The surface this nanobody covers is a set of helices where exposed leucines and methionines lie among charged side chains. It belongs to a TPR_REGION domain-containing protein from Strongyloidea, possibly shown as just one domain.

Target sequence: MVTKLTSAESLKDAGNDAMKREQWKEANDCYTDALHLTSDDDKTLRATLYRNRSLSRLKQGDFEGAESDCTKGMR

Starting nanobody: QVQLQESGGGLVQAGGSLRLSCAASGNIDSADLYGWYRQAPGKERELVAGITGDGLTLYADSVKGRFTISRDNAKNTVYLQMNSLKPEDTAVYYCAVQKFLGYDDSGEYDYWGQGTQVTVSS

Modelled complex:
């Protein structure tokens, strides 16, 4: 778990692939892991990750988490 | 290519109602998220309500129970019914579409309208 080849961008792509397969929990976990690999300077990527996670959370019925992530995706 | 056209904004007294419409052109699939966002003077843009292609909805806490988002798939149009309006709801309201299944982060899957002013007077 220390390699940059498993970068935030690659985890985002893995999450997107999970969303295509309707694996909402897997997607959520991928986006969460991607966020942990970002820094505060990755504003665009972090906004994208939060936005994508809000959708996976909505699909899982986590409406409160989805709303929180939508707000963070605007920042 | 998606184009968004907003309508329904205006001036209304507190307690009143407005209905915003956002007509989308282009190909929108079931993974898309339609969002209504607003930005008041001096504040950051915030999500107000969202609806997915398969009908799942979400709302900001500040508008729950007062606003209702809905979608007419045949017309490719999203509505925001705003009831019990308060002066705090005064903002420019933007429609946005996020095409998730594109998997492309180039920004071509994030589309925004030009905004419509909603002004709620006391």

All structures and changes in binding described here come from computation, not experiment. Numbering is sequential along each chain rather than by an antibody scheme, and residues are the binder's unless marked as the target's. Each design is built on the current lead, initially the starting nanobody.

In CDR2, Asp54 forms a salt bridge with target Lys59, Leu58 rests on target Leu58 and Glu67, and Tyr59 grazes that glutamate. What would you expect D54A+L58Y+Y59R to do to binding?

Result: Probably weaken it. The binder cannot be placed reliably, so new contacts are unknown, though alanine cannot keep the salt bridge.

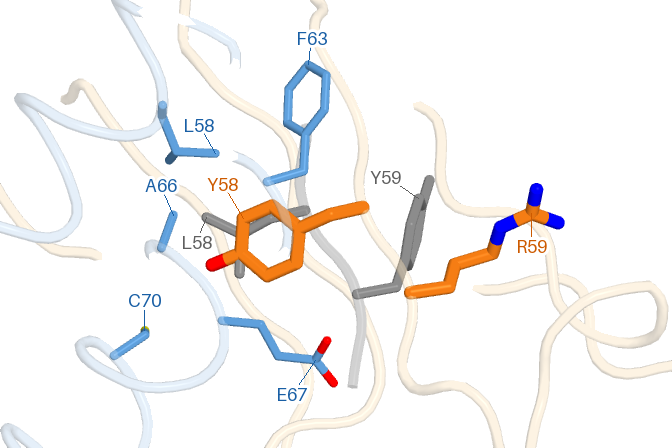
L58Y+Y59R near target Leu58, Phe63 and Glu67, with old side chains gray, new ones orange and target residues blue. Each close-up shows one of several predicted models, with close polar atoms joined by dashes; the text goes by what most predictions agree on, which may be fewer bonds.

Tyr59 and CDR3's Asp105 only brush target Glu67 and Thr48, respectively. Is Y59H+D105Q predicted to improve on the current lead?

Result: No, it is roughly equal and is not kept. His59 retains the light touch, Gln105 has no lasting partner, and Gln98 no longer packs against target Arg51. Both edited positions seem peripheral.

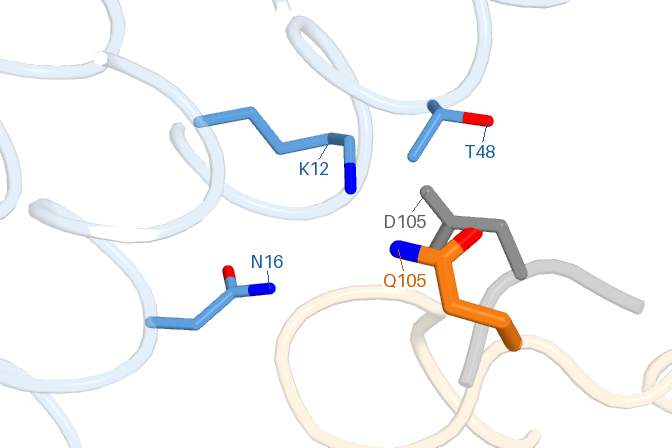
D105Q beside target Lys12, Asn16 and Thr48.

Phe100 in CDR3 lies against target Met19, Asn52 and Leu55, while Tyr59 skims target Glu67. How would you characterise the effect of Y59F+F100W?

Result: Neutral, with predicted binding about the same, so the lead stays. Phe59 still skims the glutamate, and Trp100 meets target Arg51, Ser54 and Leu55 as Gln98 loses its packing on that arginine. The larger ring may simply trade contacts.

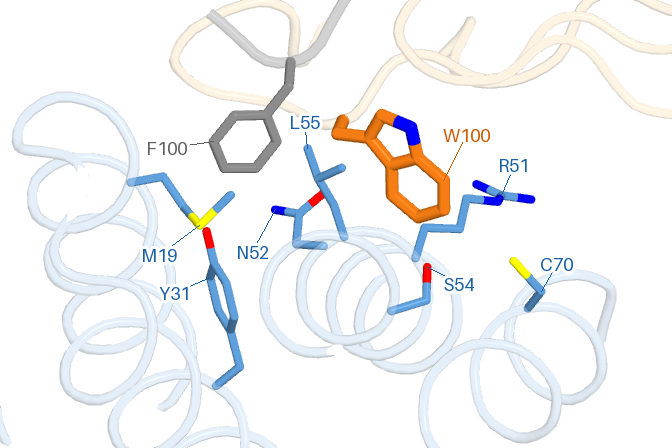
F100W among target Met19, Arg51, Asn52, Ser54 and Leu55.

Tyr34 in CDR1 has no stable target contact, and Tyr109 in CDR3 just reaches target Thr48 and Arg51. How is binding affected by Y34M+Y109S?

Result: Positively, in the prediction, and this becomes the current lead. Met34 has no steady partner either, and Ser109 only grazes target Arg51. Elsewhere, Tyr37 gains a hydrogen bond to the backbone of target Cys70, while Asp110 settles against target Arg75 and bonds to its backbone. Removing bulk may let the binder seat better, though neither edit can be credited alone.

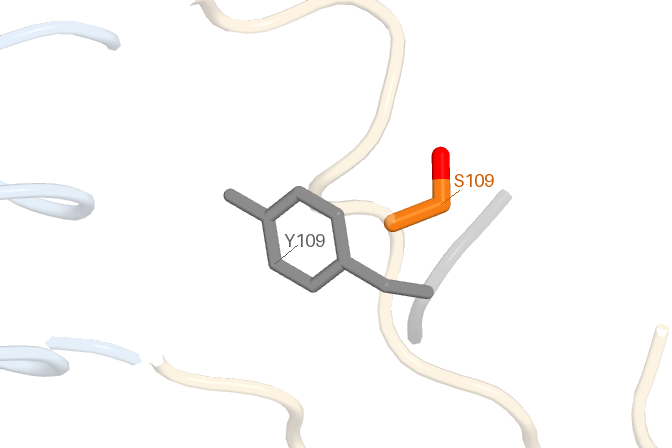
Y109S, with the old binder laid onto the new pose and no target residue close enough to draw.

Ala31 in CDR1 brushes target Leu55, Leu58 now rests on target Leu58 and Ala66, and Gln98 in CDR3 skirts target Arg51, Cys70, Gly73 and Met74. What should A31I+L58N+Q98M do to binding?

Result: Probably weaken it greatly. No dependable pose emerges. One plausible cause is that polar asparagine suits the hydrophobic patch under position 58 poorly.

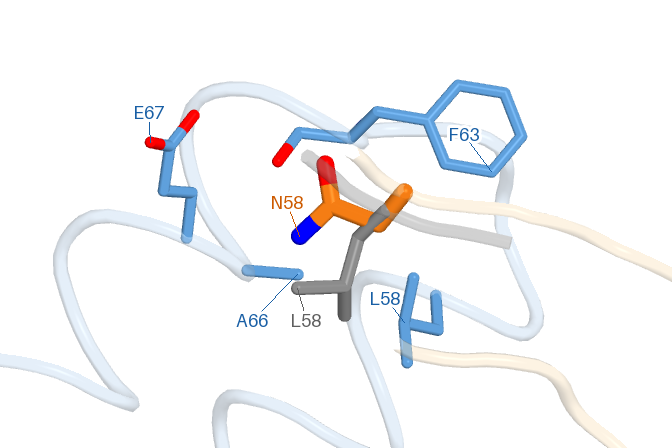
L58N facing target Leu58, Phe63, Ala66 and Glu67.

Leu56 in CDR2 covers target Leu58 and Lys59, next to the binder's Leu58 on target Leu58 and Ala66. Is L56V+L58I a predicted improvement?

Result: No, a step backward. Ile58 keeps both partners and adds target Glu67, and Leu101 picks up target Leu55, but Val56 loses target Lys59. Leucine's extra reach may matter at position 56.

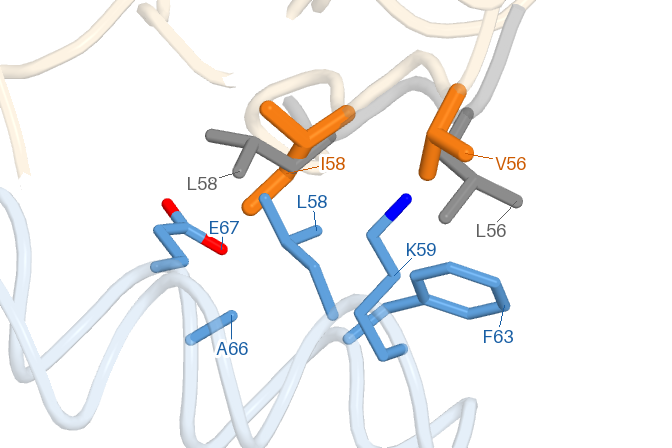
L56V+L58I against target Leu58, Lys59, Ala66 and Glu67.

Tyr103 in CDR3 lies along target Lys20 and hydrogen-bonds to it, while Leu58 sits on target Leu58 and Ala66. What is the effect of L58Y+Y103E?

Result: Unfavourable, as modelled binding suffers. Tyr58 meets target Leu58 and Glu67, but Glu103 finds no lasting partner, although its charge could suit a lysine. Contacts with target Cys70 and Arg75 also go. Losing the ring at 103 or adding bulk at 58 could be responsible.

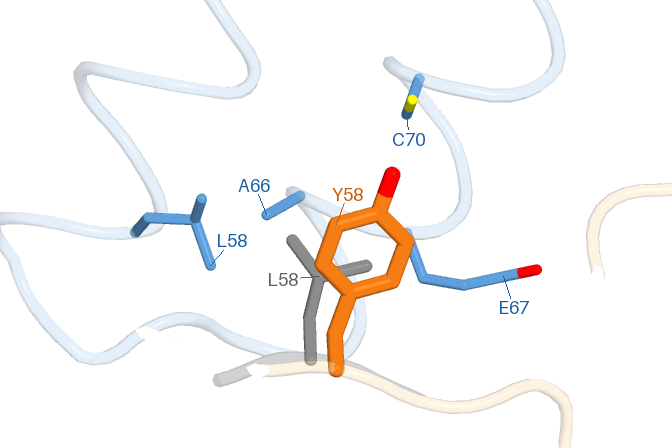
L58Y beside target Leu58, Ala66, Glu67 and Cys70.

Leu58 contacts target Leu58 and Ala66, Gln98 skirts the patch around target Arg51, and Gly102 in CDR3 grazes target Asn52. How does binding respond to L58F+Q98H+G102D?

Result: Negatively, by prediction. Phe58 exchanges target Ala66 for target Phe63, His98 brushes target Arg51, and Asp102 holds nothing steadily. Asp32 gains target Leu55, but Leu56 leaves target Leu58 and backbone bonds to target Cys70 and Arg75 disappear. The larger side chains may unsettle the fit.

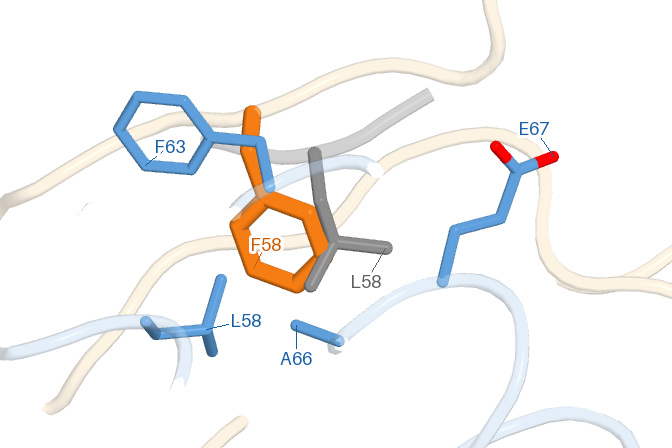
L58F near target Leu58, Phe63 and Ala66.

The binder's Leu56 and Leu58 share target Leu58 and also reach target Lys59 and Ala66, respectively. What would you expect from L56P+L58I?

Result: Probably weaker binding. Ile58 again adds target Glu67, and Pro56, like valine, loses target Lys59. Contacts with target Cys70, Met74 and Arg75 drop away too. A short side chain at 56 is again suspect, but so is the shared L58I.

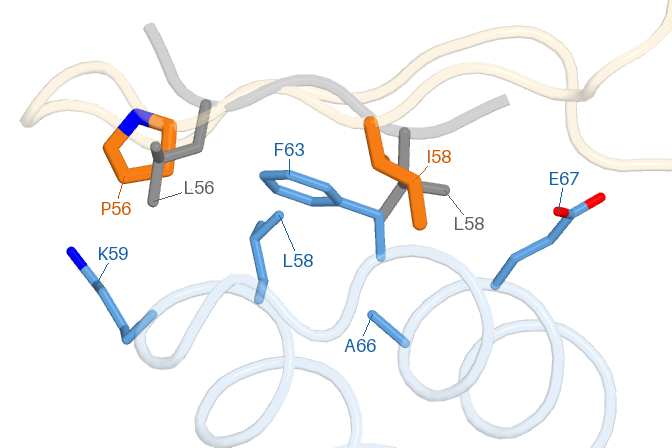
L56P+L58I with target Leu58, Lys59, Ala66 and Glu67.

Thr52 in CDR2 lightly touches target Leu55 and Leu58, the binder's Leu58 covers target Leu58 and Ala66, and Gln98 lies loosely by target Arg51. Is T52L+L58N+Q98M predicted to beat the current lead?

Result: No, it is a large step backward, with no trustworthy pose. L58N+Q98M also featured in the earlier steep loss, which casts suspicion on the pair without separating them.

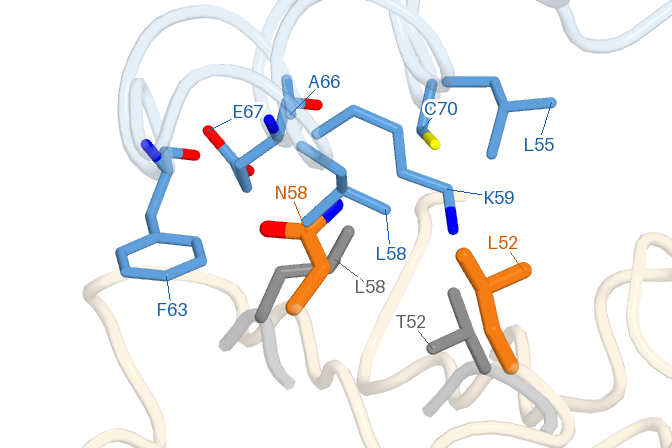
T52L+L58N near target Leu55, Leu58 and Ala66.

Asp54 pairs with target Lys59 and Tyr103 with target Lys20, while Asp104 has no regular partner. How would you describe the effect of D54N+Y103E+D104R?

Result: Unfavourable for predicted binding. The pose is uncertain, but removing both the charge facing one lysine and the ring against the other is a likely cost.

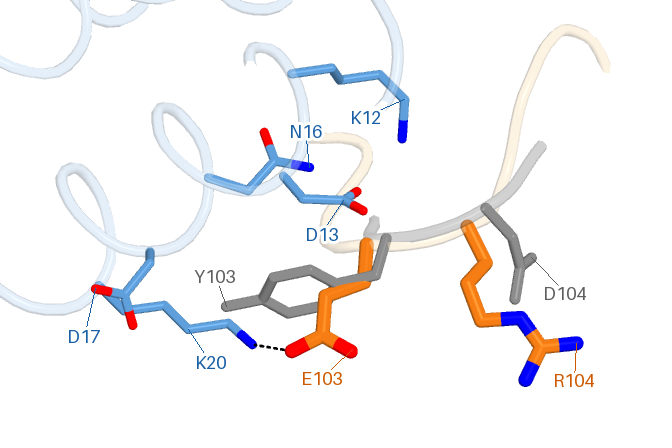
Y103E+D104R beside target Lys12, Asn16, Asp17 and Lys20.

In CDR1, Ala31 just reaches target Leu55, and Leu33 just reaches target Cys70. How is binding affected by A31V+L33Q?

Result: Very negatively, in the model, and the binder finds no convincing position. Such faint contacts do not explain so large a loss; these residues may support the loop's shape.

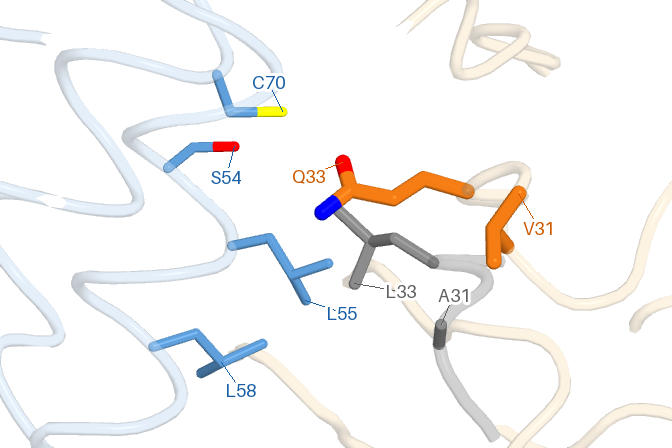
A31V+L33Q near target Ser54, Leu55, Leu58 and Cys70.

Asp110 in CDR3 rests on target Arg75 and bonds to its backbone, Leu33 grazes target Cys70, and Asp105 lacks a steady contact. What might L33V+D105G+D110T do to binding?

Result: Probably weaken it. Val33 and Gly105 have no stable partners, and Thr110 only brushes target Arg51. Phe100 trades target Arg51 for target Met19, and Trp112 loses its backbone bond to target Arg75. A looser hold on that end of the target may be the cause.

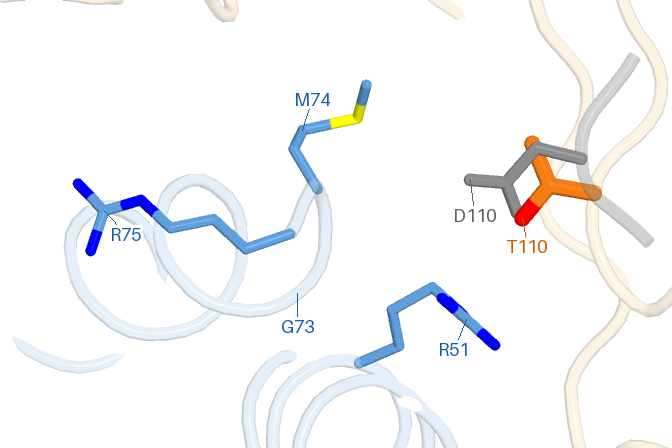
D110T among target Arg51, Gly73, Met74 and Arg75.

With Ala31 skimming target Leu55 and Asp110 holding target Arg75, is A31V+D110W expected to be an improvement?

Result: No, a step backward, and its placement is unresolved. Tryptophan may be too bulky here, although every design that enlarges Ala31 has also lost ground.

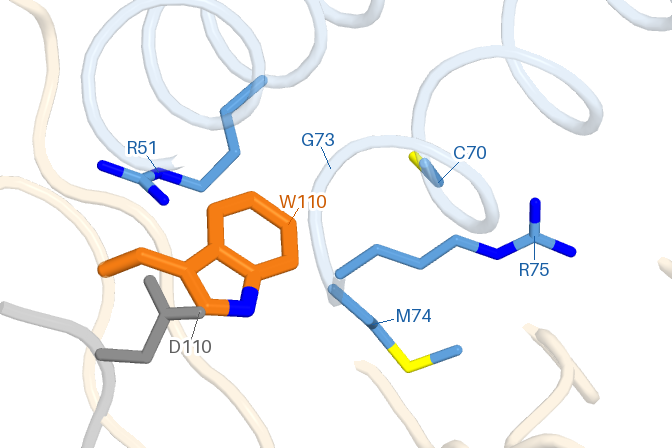
D110W by target Arg51, Cys70, Met74 and Arg75.

Gln98 lies loosely by target Arg51, Leu101 has no consistent contact, and Gly102 brushes target Asn52. What effect does Q98E+L101V+G102P have?

Result: An unfavourable one on computed binding, with no reliable pose to inspect. A new charge at 98, or rigid proline replacing flexible glycine, could disturb CDR3.

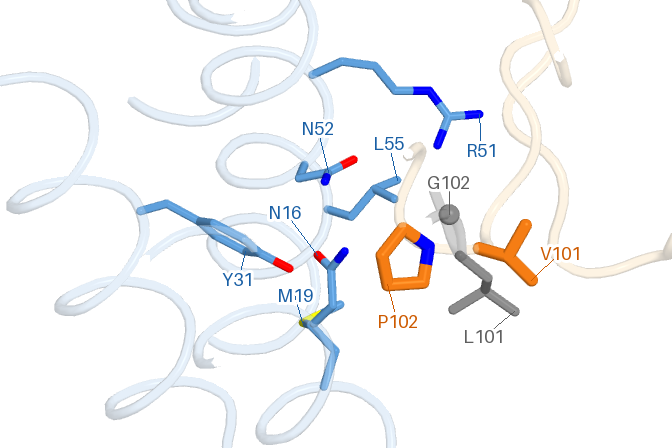
L101V+G102P near target Asn16, Met19 and Asn52.

Asp54 makes its salt bridge to target Lys59, and Leu58 lies on target Leu58 and Ala66. How does binding fare with D54N+L58R?

Result: It is predicted to suffer badly. No clear pose forms, but the edits plausibly hurt twice, removing a charge pair and putting a charge on a hydrophobic patch.

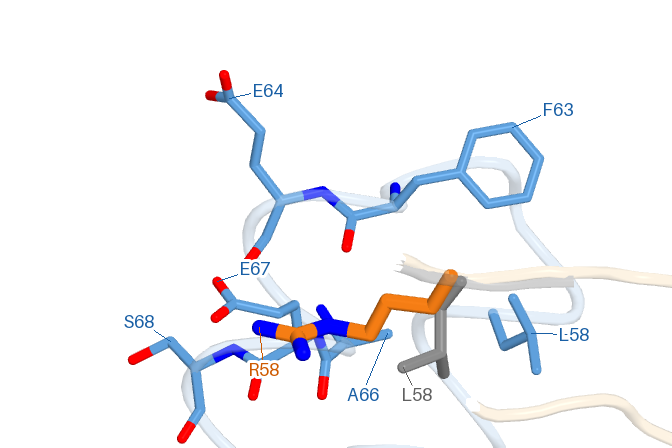
L58R near target Leu58, Phe63, Ala66 and Glu67, with the variant laid onto the earlier design's pose.

Phe100 presses against target Arg51, Asn52 and Leu55, while Asp104 has no firm partner. What do you expect F100S+D104Q to do to binding?

Result: Probably weaken it. Ser100 merely grazes target Asn52 and Leu55, as Gln104 does target Lys12. Gln98 and Asp110 engage target Arg51, but contacts with target Met74 and Arg75 are lost. Serine likely leaves unfilled a space that phenylalanine or tryptophan can occupy.

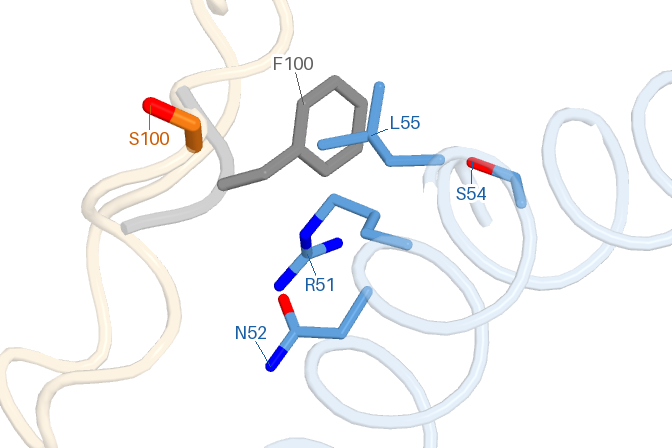
F100S facing target Arg51, Asn52, Ser54 and Leu55.

Thr57 in CDR2 skims target Leu58 and Phe63, Leu101 has no lasting contact, and Asp110 holds target Arg75. Is T57R+L101P+D110L predicted to improve on the current lead?

Result: Yes, by a large margin, and it becomes the current lead. Arg57 still only skims the same residues, but Pro101 nestles against target Met19 and Asn52, and Leu110 against target Arg51 and Met74. The pose shifts, bringing Leu33 onto target Leu55 and the Leu47 backbone into a hydrogen bond with target Thr71, while Phe100 leaves target Arg51. Proline may brace the loop and leucine add hydrophobic cover, but their contributions cannot be separated.

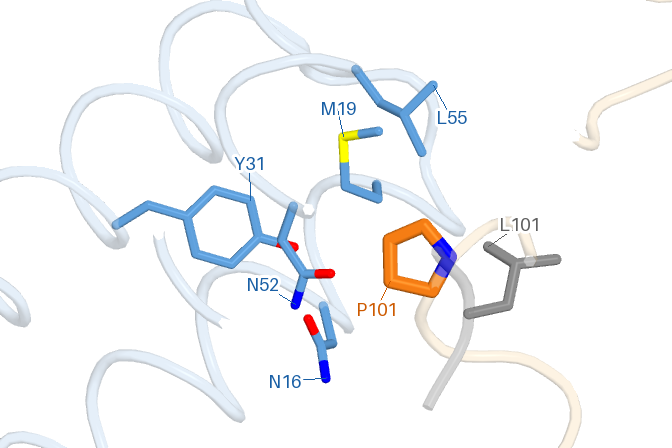
L101P among target Asn16, Met19, Tyr31, Asn52 and Leu55.

Gln98 now lies against target Arg51, hydrogen-bonding to its backbone and to target Ser54, and Gly102 grazes target Asn16 and Lys20. How would you characterise Q98L+G102P?

Result: Unfavourable, as predicted binding falls. Leu98 keeps the packing but cannot make those hydrogen bonds. That loss may outweigh the gains, which are Pro102 against target Lys20 and hydrogen bonds from Tyr103 to target Asn52 and from Tyr37 to the backbone of target Cys70.

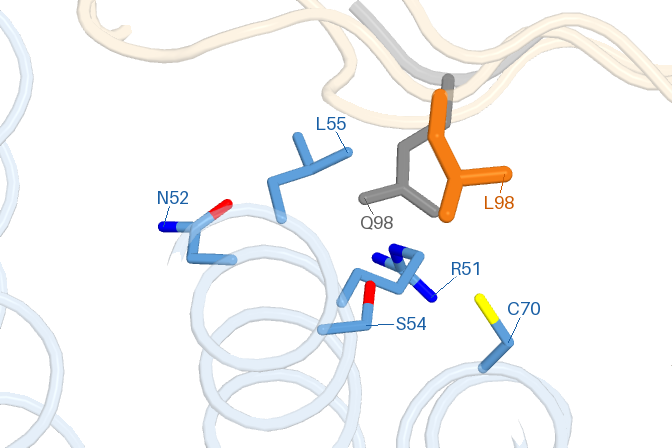
Q98L beside target Arg51, Ser54 and Cys70.

The best design overall carries Y34M+T57R+L101P+Y109S+D110L. It is predicted to bind far better than the starting nanobody, with moderate confidence in its modelled interface.

Final sequence: QVQLQESGGGLVQAGGSLRLSCAASGNIDSADLMGWYRQAPGKERELVAGITGDGLRLYADSVKGRFTISRDNAKNTVYLQMNSLKPEDTAVYYCAVQKFPGYDDSGESLYWGQGTQVTVSS

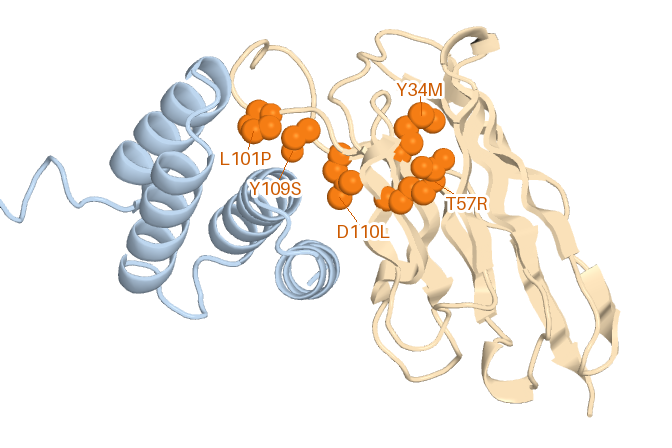
The whole final complex, target pale blue and binder pale orange, with side chains that differ from the start as orange spheres.

The predictions favour broad hydrophobic cover secured by a few polar contacts, though no edit is tested alone. In CDR2, they prefer leucines at 56 and 58 over target Leu58, with acidic Asp54 facing target Lys59. Leu33 covers target Leu55, and the framework's Tyr37, Leu47 and Trp112 line the target helix carrying Cys70 and Met74.

In CDR3, they favour hydrogen-bonding Gln98 by target Arg51 and Ser54, an aromatic ring at 100 (finally against target Met19 and Trp24), compact Pro101 on target Met19 and Asn52, and Tyr103 along target Lys20. Small, polar Ser109 bonds to target Arg51, and aliphatic Leu110 spans target Arg51 and Met74.

They disfavour designs that replace the binder's Leu58, especially with asparagine or arginine, as well as those that neutralise Asp54, shorten Leu56, remove the ring at 100 or 103, or replace Gln98. Designs altering Ala31, Leu33 or Gly102 also fare worse, so a light contact does not mean that a position is free to change.